Shaping a nanobody against a 2'-5' RNA ligase family protein

The target is a 2'-5' RNA ligase family protein from Nocardioidaceae: MPHSLVMIPVPELDGVVGTALRRRSPGLVPADPGVPAHITLLGPFMSMDSLTEGVLDELGAFFADVTPFTFTLTGVHQFPGGGIYLAPEPAQPFRRLTLALFDRFPEHPPYGGAFDDVVPHLSLPLPDGGNDWSLPADLGVRLPLRVHAREASLYWSEEGASRTLATFPFGTTAA

The starting nanobody, numbered sequentially along its chain, is: DVQLVESGGGLVQPGGSLRLSCAASESTFLRGPMAWYRQGPGEQRELVAVIASSGRTFYADSVKGRFTISRDNAKNMVYLLMSNLRPEDTAVYYCNRFAQNPWGQGTQVTVSS

A model of the two together, with the target as the first chain:
């Protein structure tokens, strides 16, 4: 089902994630340069028809009150279901933002309500077949990666039509 | 860290009503969204209702129109008023701040004739 996501982009890793996704799903791109590297704050979020100018203004106001912060991606982890990811440290700023967004938009529980835990992460797509994947060599030399989070994005997720819909800068003063 | 204590469950006939209560040990715990979950025998825990700090609510389709979530921040309480209960509502009910705290013991609701 197509849907939107509220996320923190990590453009430093766009190339790595894009390359891994193309290896896994070779027919998905060229019209979509690959899903950008990101950490999801809230998703699934609204359908396209529900994303009004008022919602965009509300998100803008929400993120204008967020103070930029720094986090580090240090190592590769795996969920019990096999998904590979990088975990931000500290995780708490992401958990706080997810819960604050959920408090603002209670119709959109994290993970659609399918889980009772929030685990902030940057997903690394596995290759098709699952048994023949490897991490790009340039990921290892990039870690630990220090990231300065200064904005959030509203992203539209749809096969063949995925795109960033809006970007929301964080505030420059202490809230 | 913060303890959540669920209460108000029991045995009720189909069509009956129950009011569940969730007490928190600290007032600052209820500044964010609160939710009720339930877990039936052999089932995964599922989200039932959400109440934002603003008072805005969300309900799972299976309970919409029958359940009402509310909160009293002055008393550190969250409630779930369950009306027109059905056998499929039989479950242990939990309140939680969406995976930010250990689960409590829950309160058993049994709906049978």
């Amino acid at each position: 089902m197509p849907h939107s996501l509220v996320m923190i982009p990590v453009p430093e890793l766009d190339g790595v994630v894009g390359t891994a996704l193309r290896r896994r799903s070779p027919g998905l791109v060229p019209a979509d340069p690959g899903v950008p590297a990101h950490i999801t704050l809230l998703g699934p979020f609204m359908s396209m028809d529900s994303l009004t100018e008022g919602v965009l203004d509300e998100l803008g106001a929400f993120f204008a009150d967020v103070t930029p912060f720094t986090f580090t991606l240090t190592g590769v982890h795996q969920f019990p279901g096999g998904g590979i990811y990088l975990a931000p440290e500290p995780a708490q700023p992401f958990r706080r933002l997810t819960l604050a967004l959920f408090d603002r938009f209670p119709e959109h529980p994290p993970y659609g309500g399918a889980f009772d835990d929030v685990v902030p992460h940057l997903s690394l797509p596995l290759p098709d077949g699952g048994n023949d994947w490897s991490l790009p060599a340039d990921l290892g030399v990039r870690l630990p990666l220090r990231v300065h989070a200064r904005e959030a994005s509203l992203y539209w997720s749809e096969e063949g039509a995925s795109r960033t819909l809006a970007t929301f800068p964080f505030g420059t003063t202490a809230a | 860290d913060v303890q959540l204590v669920e209460s108000g469950g029991g045995l009720v006939q189909p069509g009956g009503s129950l009011r569940l209560s969730c007490a928190a040990s600290e007032s600052t715990f209820l500044r964010g969204p609160m939710a009720w979950y339930r877990q039936g025998p052999g089932e995964q825990r599922e989200l039932v209702a959400v109440i934002a700090s603003s008072g805005r609510t969300f309900y799972a389709d299976s309970v919409k129109g029958r359940f009402t979530i509310s909160r009293d921040n002055a008393k550190n309480m969250v409630y779930l008023l369950m009306s027109n209960l059905r056998p499929e509502d039989t479950a242990v009910y939990y309140c939680n701040r969406f995976a930010q705290n250990p689960w409590g013991q829950g309160t058993q609701v049994t709906v049978s004739s």

Every structure and binding outcome here is a computed prediction, not a measurement.

If F98I and A99H are made together in CDR3, does binding suffer? Yes, it is predicted to suffer. The binder's F98 rests against the target's L99, F102, P110 and V118, while its A99 lies against the target's D116 and D117. The candidate cannot be placed reliably on the target. Losing a broad ring from a hydrophobic patch may hurt, as may adding bulk next door. The starting design remains the parent sequence, on which the next swaps are made.

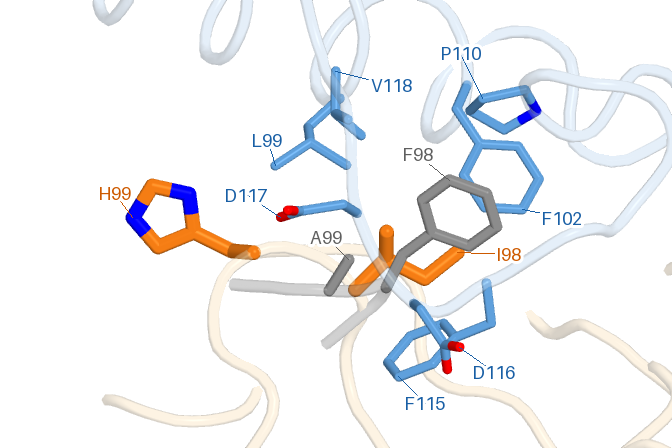
F98I and A99H near target L99, F102, P110 and D116, with old side chains gray, new ones orange and target residues blue. These views use one predicted model apiece and draw its polar contacts as dashes; the text counts only contacts that most of the models share.

Is R56Q, in CDR2, an improvement on the parent sequence? No, it is a predicted step backward. The arginine forms a salt bridge with the target's E107, hydrogen-bonds to the backbone of R104 and leans on P106. Glutamine is shorter and uncharged, so it cannot supply that salt bridge, which may be why the model finds no dependable pose. R56 stays.

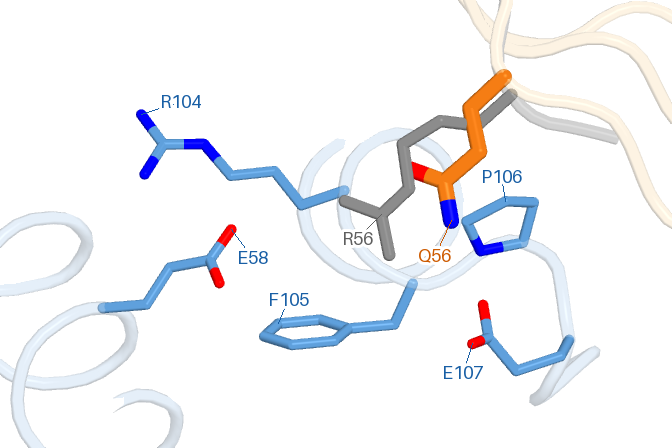
R56Q with target R104, P106 and E107.

Does F58R, also in CDR2, undermine what the parent sequence does well? Yes, predicted binding falls sharply. The phenylalanine covers the target's P106, E107 and P109, and with arginine the binding position becomes uncertain. Although E107 is acidic, this proline-rich loop seems to prefer a flat ring to another positive charge. F58 is kept.

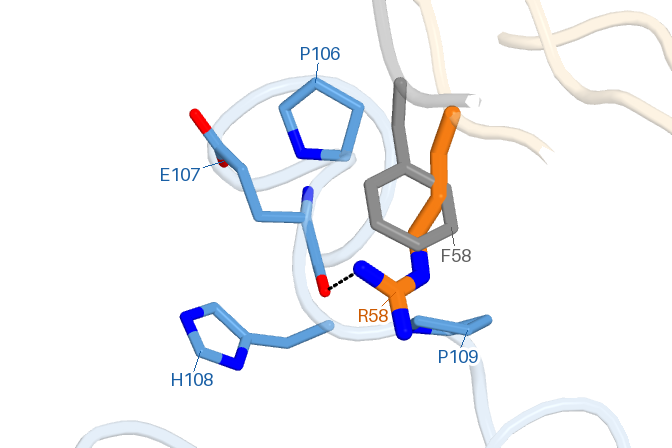
F58R with target P106, E107 and P109.

Is pairing P33K in CDR1 with V50A in CDR2 likely to be harmful? Yes, it is expected to be very harmful. Both original residues touch the target's F102, and P33 also meets D103. No convincing complex emerges. Lysine may be too long for the site, or alanine too small to reach F102, but either way the pair is dropped.

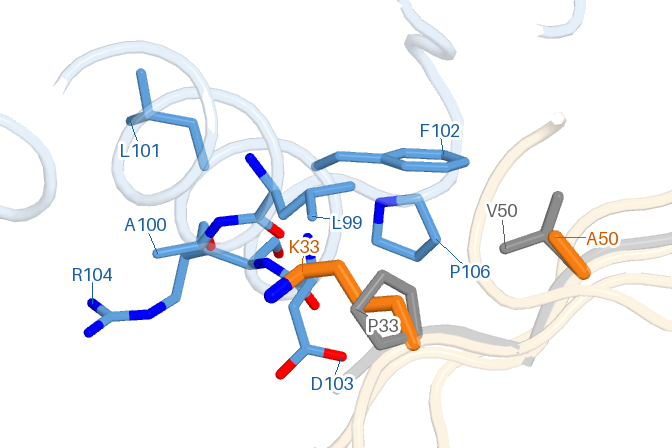
P33K and V50A laid onto the earlier design's pose, near target F102 and D103.

Is binding worse or better with A52M in CDR2 and A99R in CDR3? Much worse, by prediction. The binder's A52 sits against the target's D103 and P106, and its A99 against D116 and D117. Both swaps put long side chains where a methyl group already makes contact, so crowding could explain why no clear pose is found. Both alanines stay.

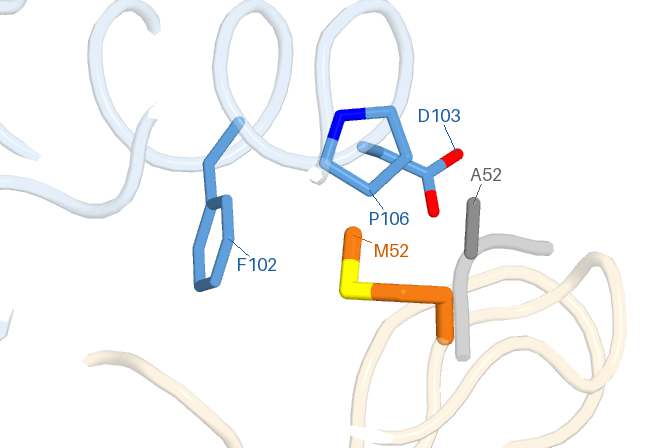
A52M with target F102, D103 and P106.

How do R31T in CDR1 and F98Y in CDR3 change binding? Together they boost predicted binding. R31 only grazes the target's D103, and threonine makes no lasting contact. Y98 keeps the phenylalanine's contacts, adds the target's F115, D116 and D117, and hydrogen-bonds to the backbone of P110. The binder's framework Y37 also gains contact with D116. A ring tipped with a hydroxyl plausibly suits a hydrophobic patch with a polar rim, though neither swap is tested alone. Both enter the parent sequence.

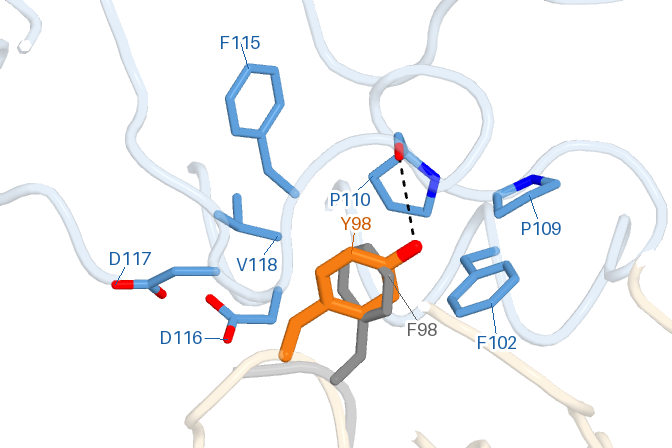
F98Y with target F102, P110, F115 and D116.

Would binding suffer with G32F in CDR1 and F58Y in CDR2? Yes, severely, according to the prediction. G32 just brushes the target's D103, while F58 lies along P106, E107 and P109. The candidate has no trustworthy pose. Replacing glycine could distort CDR1, or the added hydroxyl could fit poorly, and the two effects cannot be separated. Neither swap is kept.

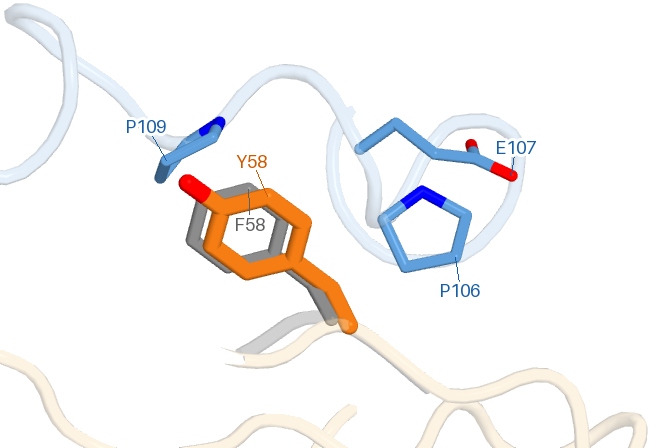
F58Y with target P106, E107 and P109.

Does Y98R improve on the parent sequence? No, it is a large predicted step backward. The tyrosine spans the target's hydrophobic L99, F102 and P110 and reaches the acidic D116 and D117. Arginine might seem a match for those acids, yet no reliable complex forms in the model. Placing a charge on the hydrophobic part probably costs too much, and Y98 remains.

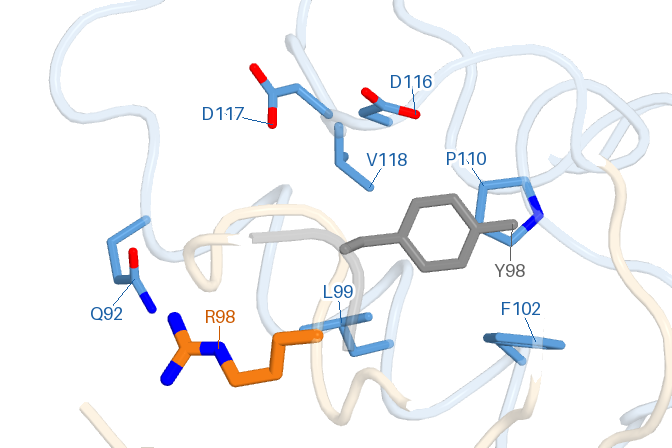
Y98R with target L99, F102, P110, D116 and D117.

Do A52P in CDR2 and Q100L in CDR3 undermine the parent sequence? Yes, they greatly weaken predicted binding. A52 contacts the target's D103 and P106, and Q100 touches the target's L99. The candidate's placement is unresolved. Proline might bend the backbone beside the binder's S53, which hydrogen-bonds to D103, but the leucine could also be responsible. Both are discarded.

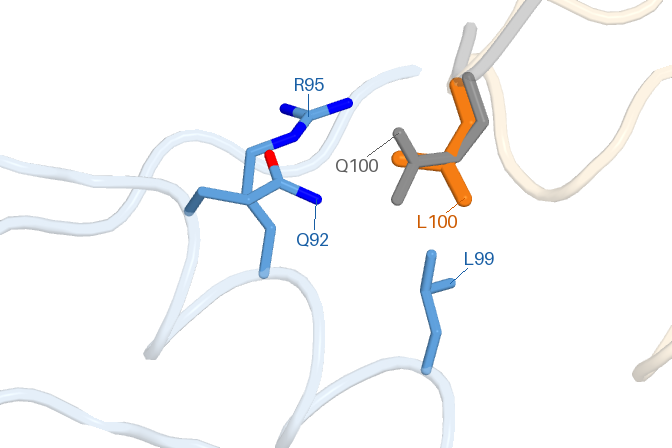
Q100L laid onto the earlier design's pose, near target Q92, R95 and L99.

Are V50Y and R56S, both in CDR2, likely to harm binding? Yes, heavy harm is predicted. V50 already touches the target's F102, so tyrosine may overfill that space, while serine cannot reproduce the arginine's salt bridge to the target's E107. With no credible pose and two swaps at once, the blame cannot be divided. The parent sequence stands.

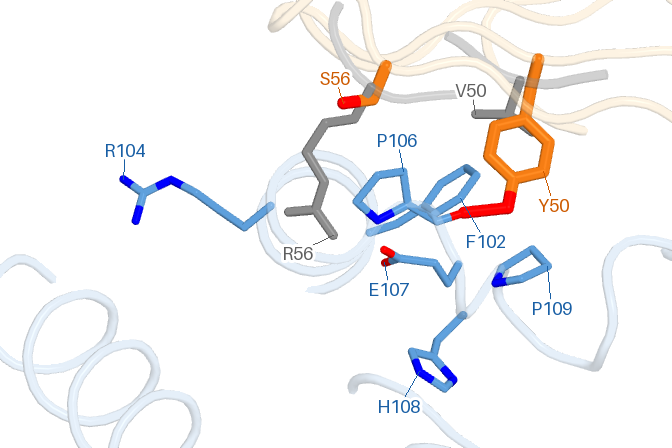
V50Y and R56S with target F102, R104, P106 and E107.

Is binding worse or better with Y98N? It is predicted to be worse. In place of the tyrosine's wide footprint, asparagine makes only glancing contact with the target's L99. The binder's P33 and V50 pick up contacts, but Y37 loses the target's D116, F58 loses P109 and Q100 loses L99. A small polar side chain apparently leaves the hydrophobic patch uncovered, so tyrosine is retained.

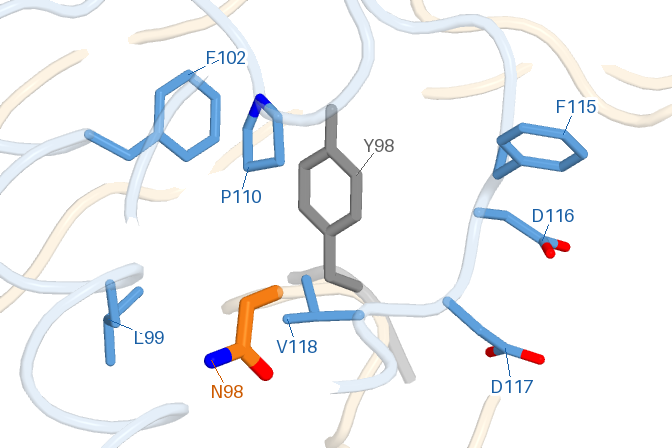
Y98N with target L99, F102, P110 and V118.

What does P33Y do to binding? It badly erodes predicted binding. The compact proline in CDR1 fits against the helix carrying the target's F102 and D103, whereas the tyrosine version yields no settled pose. There is probably too little room here for a large ring, and the swap is dropped.

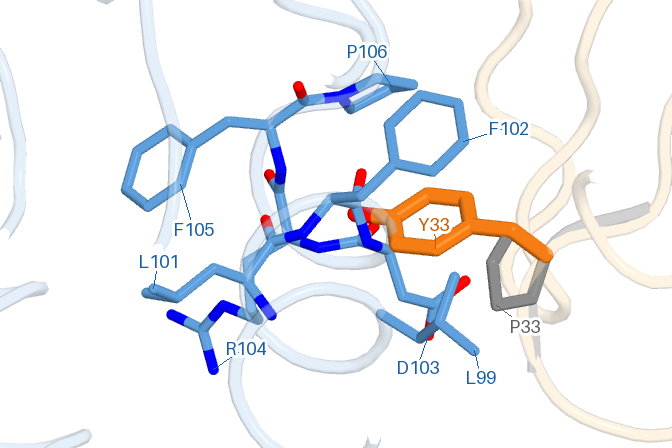
P33Y laid onto the earlier design's pose, near target F102 and D103.

If P33K and R56K are combined, does binding suffer? Yes, a steep loss is predicted. P33 again gives up its place against the target's F102 and D103. Lysine at 56 preserves the charge facing the target's E107, but has less reach and fewer hydrogen-bond donors than arginine. The pose is uncertain, and since P33K appears in an earlier losing pair, this says little about R56K alone. Neither is adopted.

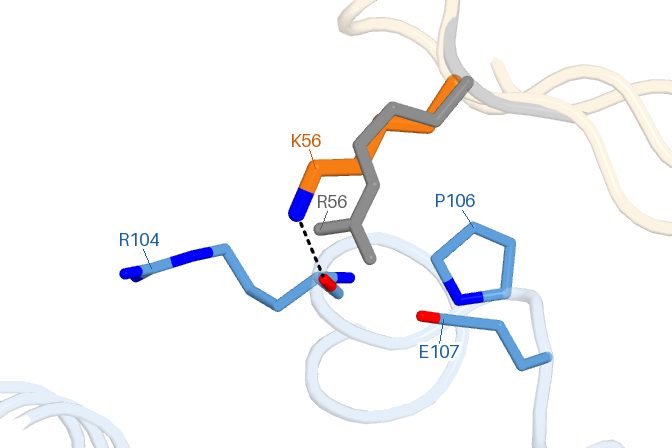
R56K with target R104, P106 and E107.

Is the candidate with F58W in CDR2 and N101R in CDR3 an improvement? Yes, a large predicted improvement. N101 has no persistent contact, whereas R101 forms salt bridges with the target's D116 and D117 and hydrogen-bonds to the D116 backbone. W58 lies on the target's E107 and P109 but leaves P106. Elsewhere, the binder's A99 gains V118, L47 loses P109, and Y98 loses both F115 and its hydrogen bond to P110. Pairing a positive charge with two neighboring acids is a plausible source of the gain, though tryptophan may contribute. Both swaps join the parent sequence.

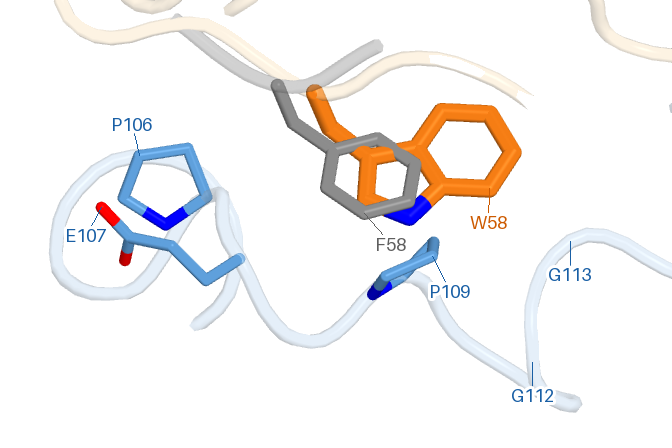
F58W with target P106, E107 and P109.

Does Y98V undermine this new parent sequence? Yes, predicted binding drops a long way. Valine still touches the target's L99 and F102 but misses P110. The binder's W58 gains P106, yet P33 loses F102, and R101 loses its salt bridge and hydrogen bond to D116. Being hydrophobic seems insufficient here without a ring's reach, so Y98 stays.

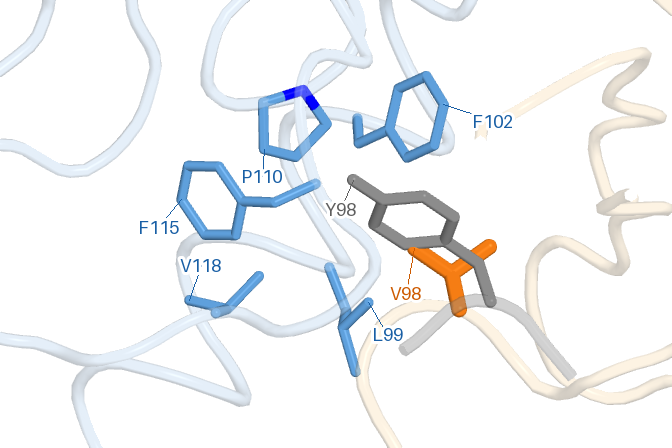
Y98V with target L99, F102 and P110.

Is P33V likely to be harmful? No, it is predicted to be beneficial. Valine touches the same target residues as proline, F102 and D103, and the binder's R101 loses its hydrogen bond to the D116 backbone, so the contacts do not explain the gain. Valine may fit more snugly or relax the CDR1 backbone while staying compact. It is carried into the parent sequence.

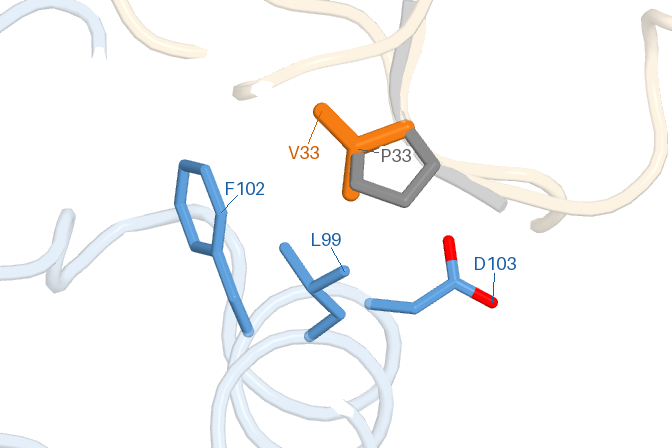
P33V with target L99, F102 and D103.

Is binding worse or better with A52G? Worse, in the model. Alanine's methyl group nestles against the target's D103 and P106, which glycine hardly reaches. The binder's L47 regains P109 and Y98 hydrogen-bonds to the F115 backbone, but R101 loses its salt bridge to D117. The methyl likely fills a small gap, and A52 is kept.

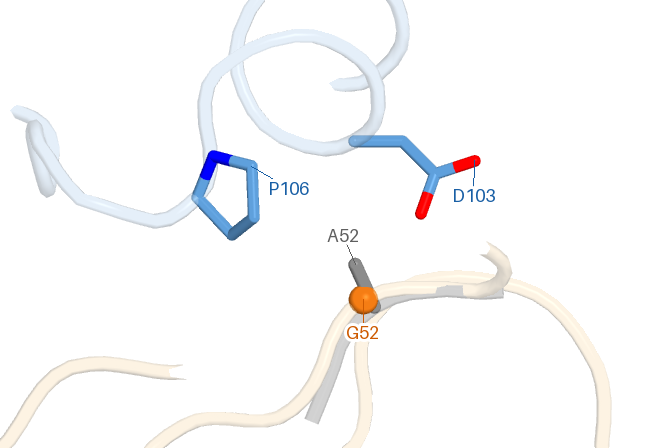
A52G with target D103 and P106.

How does R101Q change binding? It erodes predicted binding. Arginine forms salt bridges with the target's D116 and D117, while neutral glutamine holds no stable contact. This single swap supports the idea that the charge at 101 matters in its own right, and R101 remains.

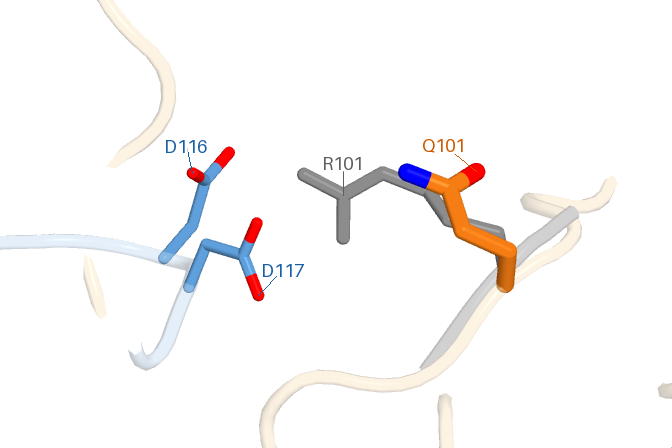
R101Q with target D116 and D117.

The best design overall carries R31T, P33V, F58W, F98Y and N101R. It has a confidently modelled interface and is predicted to bind far better than the starting nanobody.

Its sequence is: DVQLVESGGGLVQPGGSLRLSCAASESTFLTGVMAWYRQGPGEQRELVAVIASSGRTWYADSVKGRFTISRDNAKNMVYLLMSNLRPEDTAVYYCNRYAQRPWGQGTQVTVSS

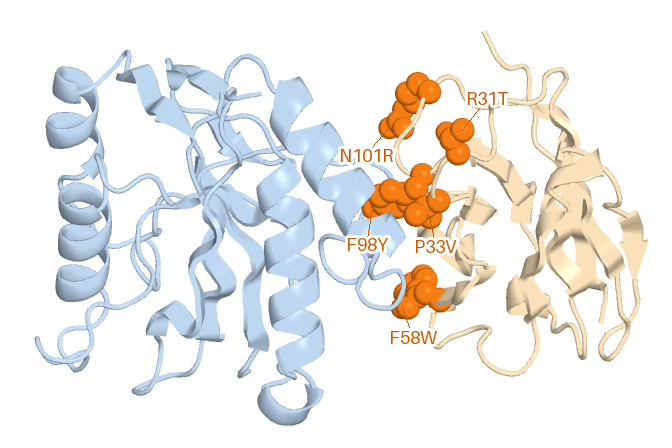
The whole final complex, with the target pale blue, the binder pale orange and side chains that differ from the start as orange spheres.

What does this target want from a binder? The predictions favor an aromatic ring at binder position 98, tyrosine in the best design, over the target's L99, F102 and P110. They favor another at 58, where tryptophan lies on E107 and P109, though its advantage over phenylalanine is never isolated. Compact side chains suit the surface around the target's F102, D103 and P106, with valine at binder positions 33 and 50 and alanine at 52, beside the hydrogen-bonding S53. Arginines suit the acidic sites: the binder's R56 pairs with E107 and R101 with D116 and D117, supported by framework R45 at D116.

The predictions disfavor a small or charged residue at 98, arginine at 58, a large ring at 33, glycine at 52, and glutamine in place of R56 or R101. Enlarging the binder's A52 or A99 also looks risky, although that evidence comes only from paired swaps.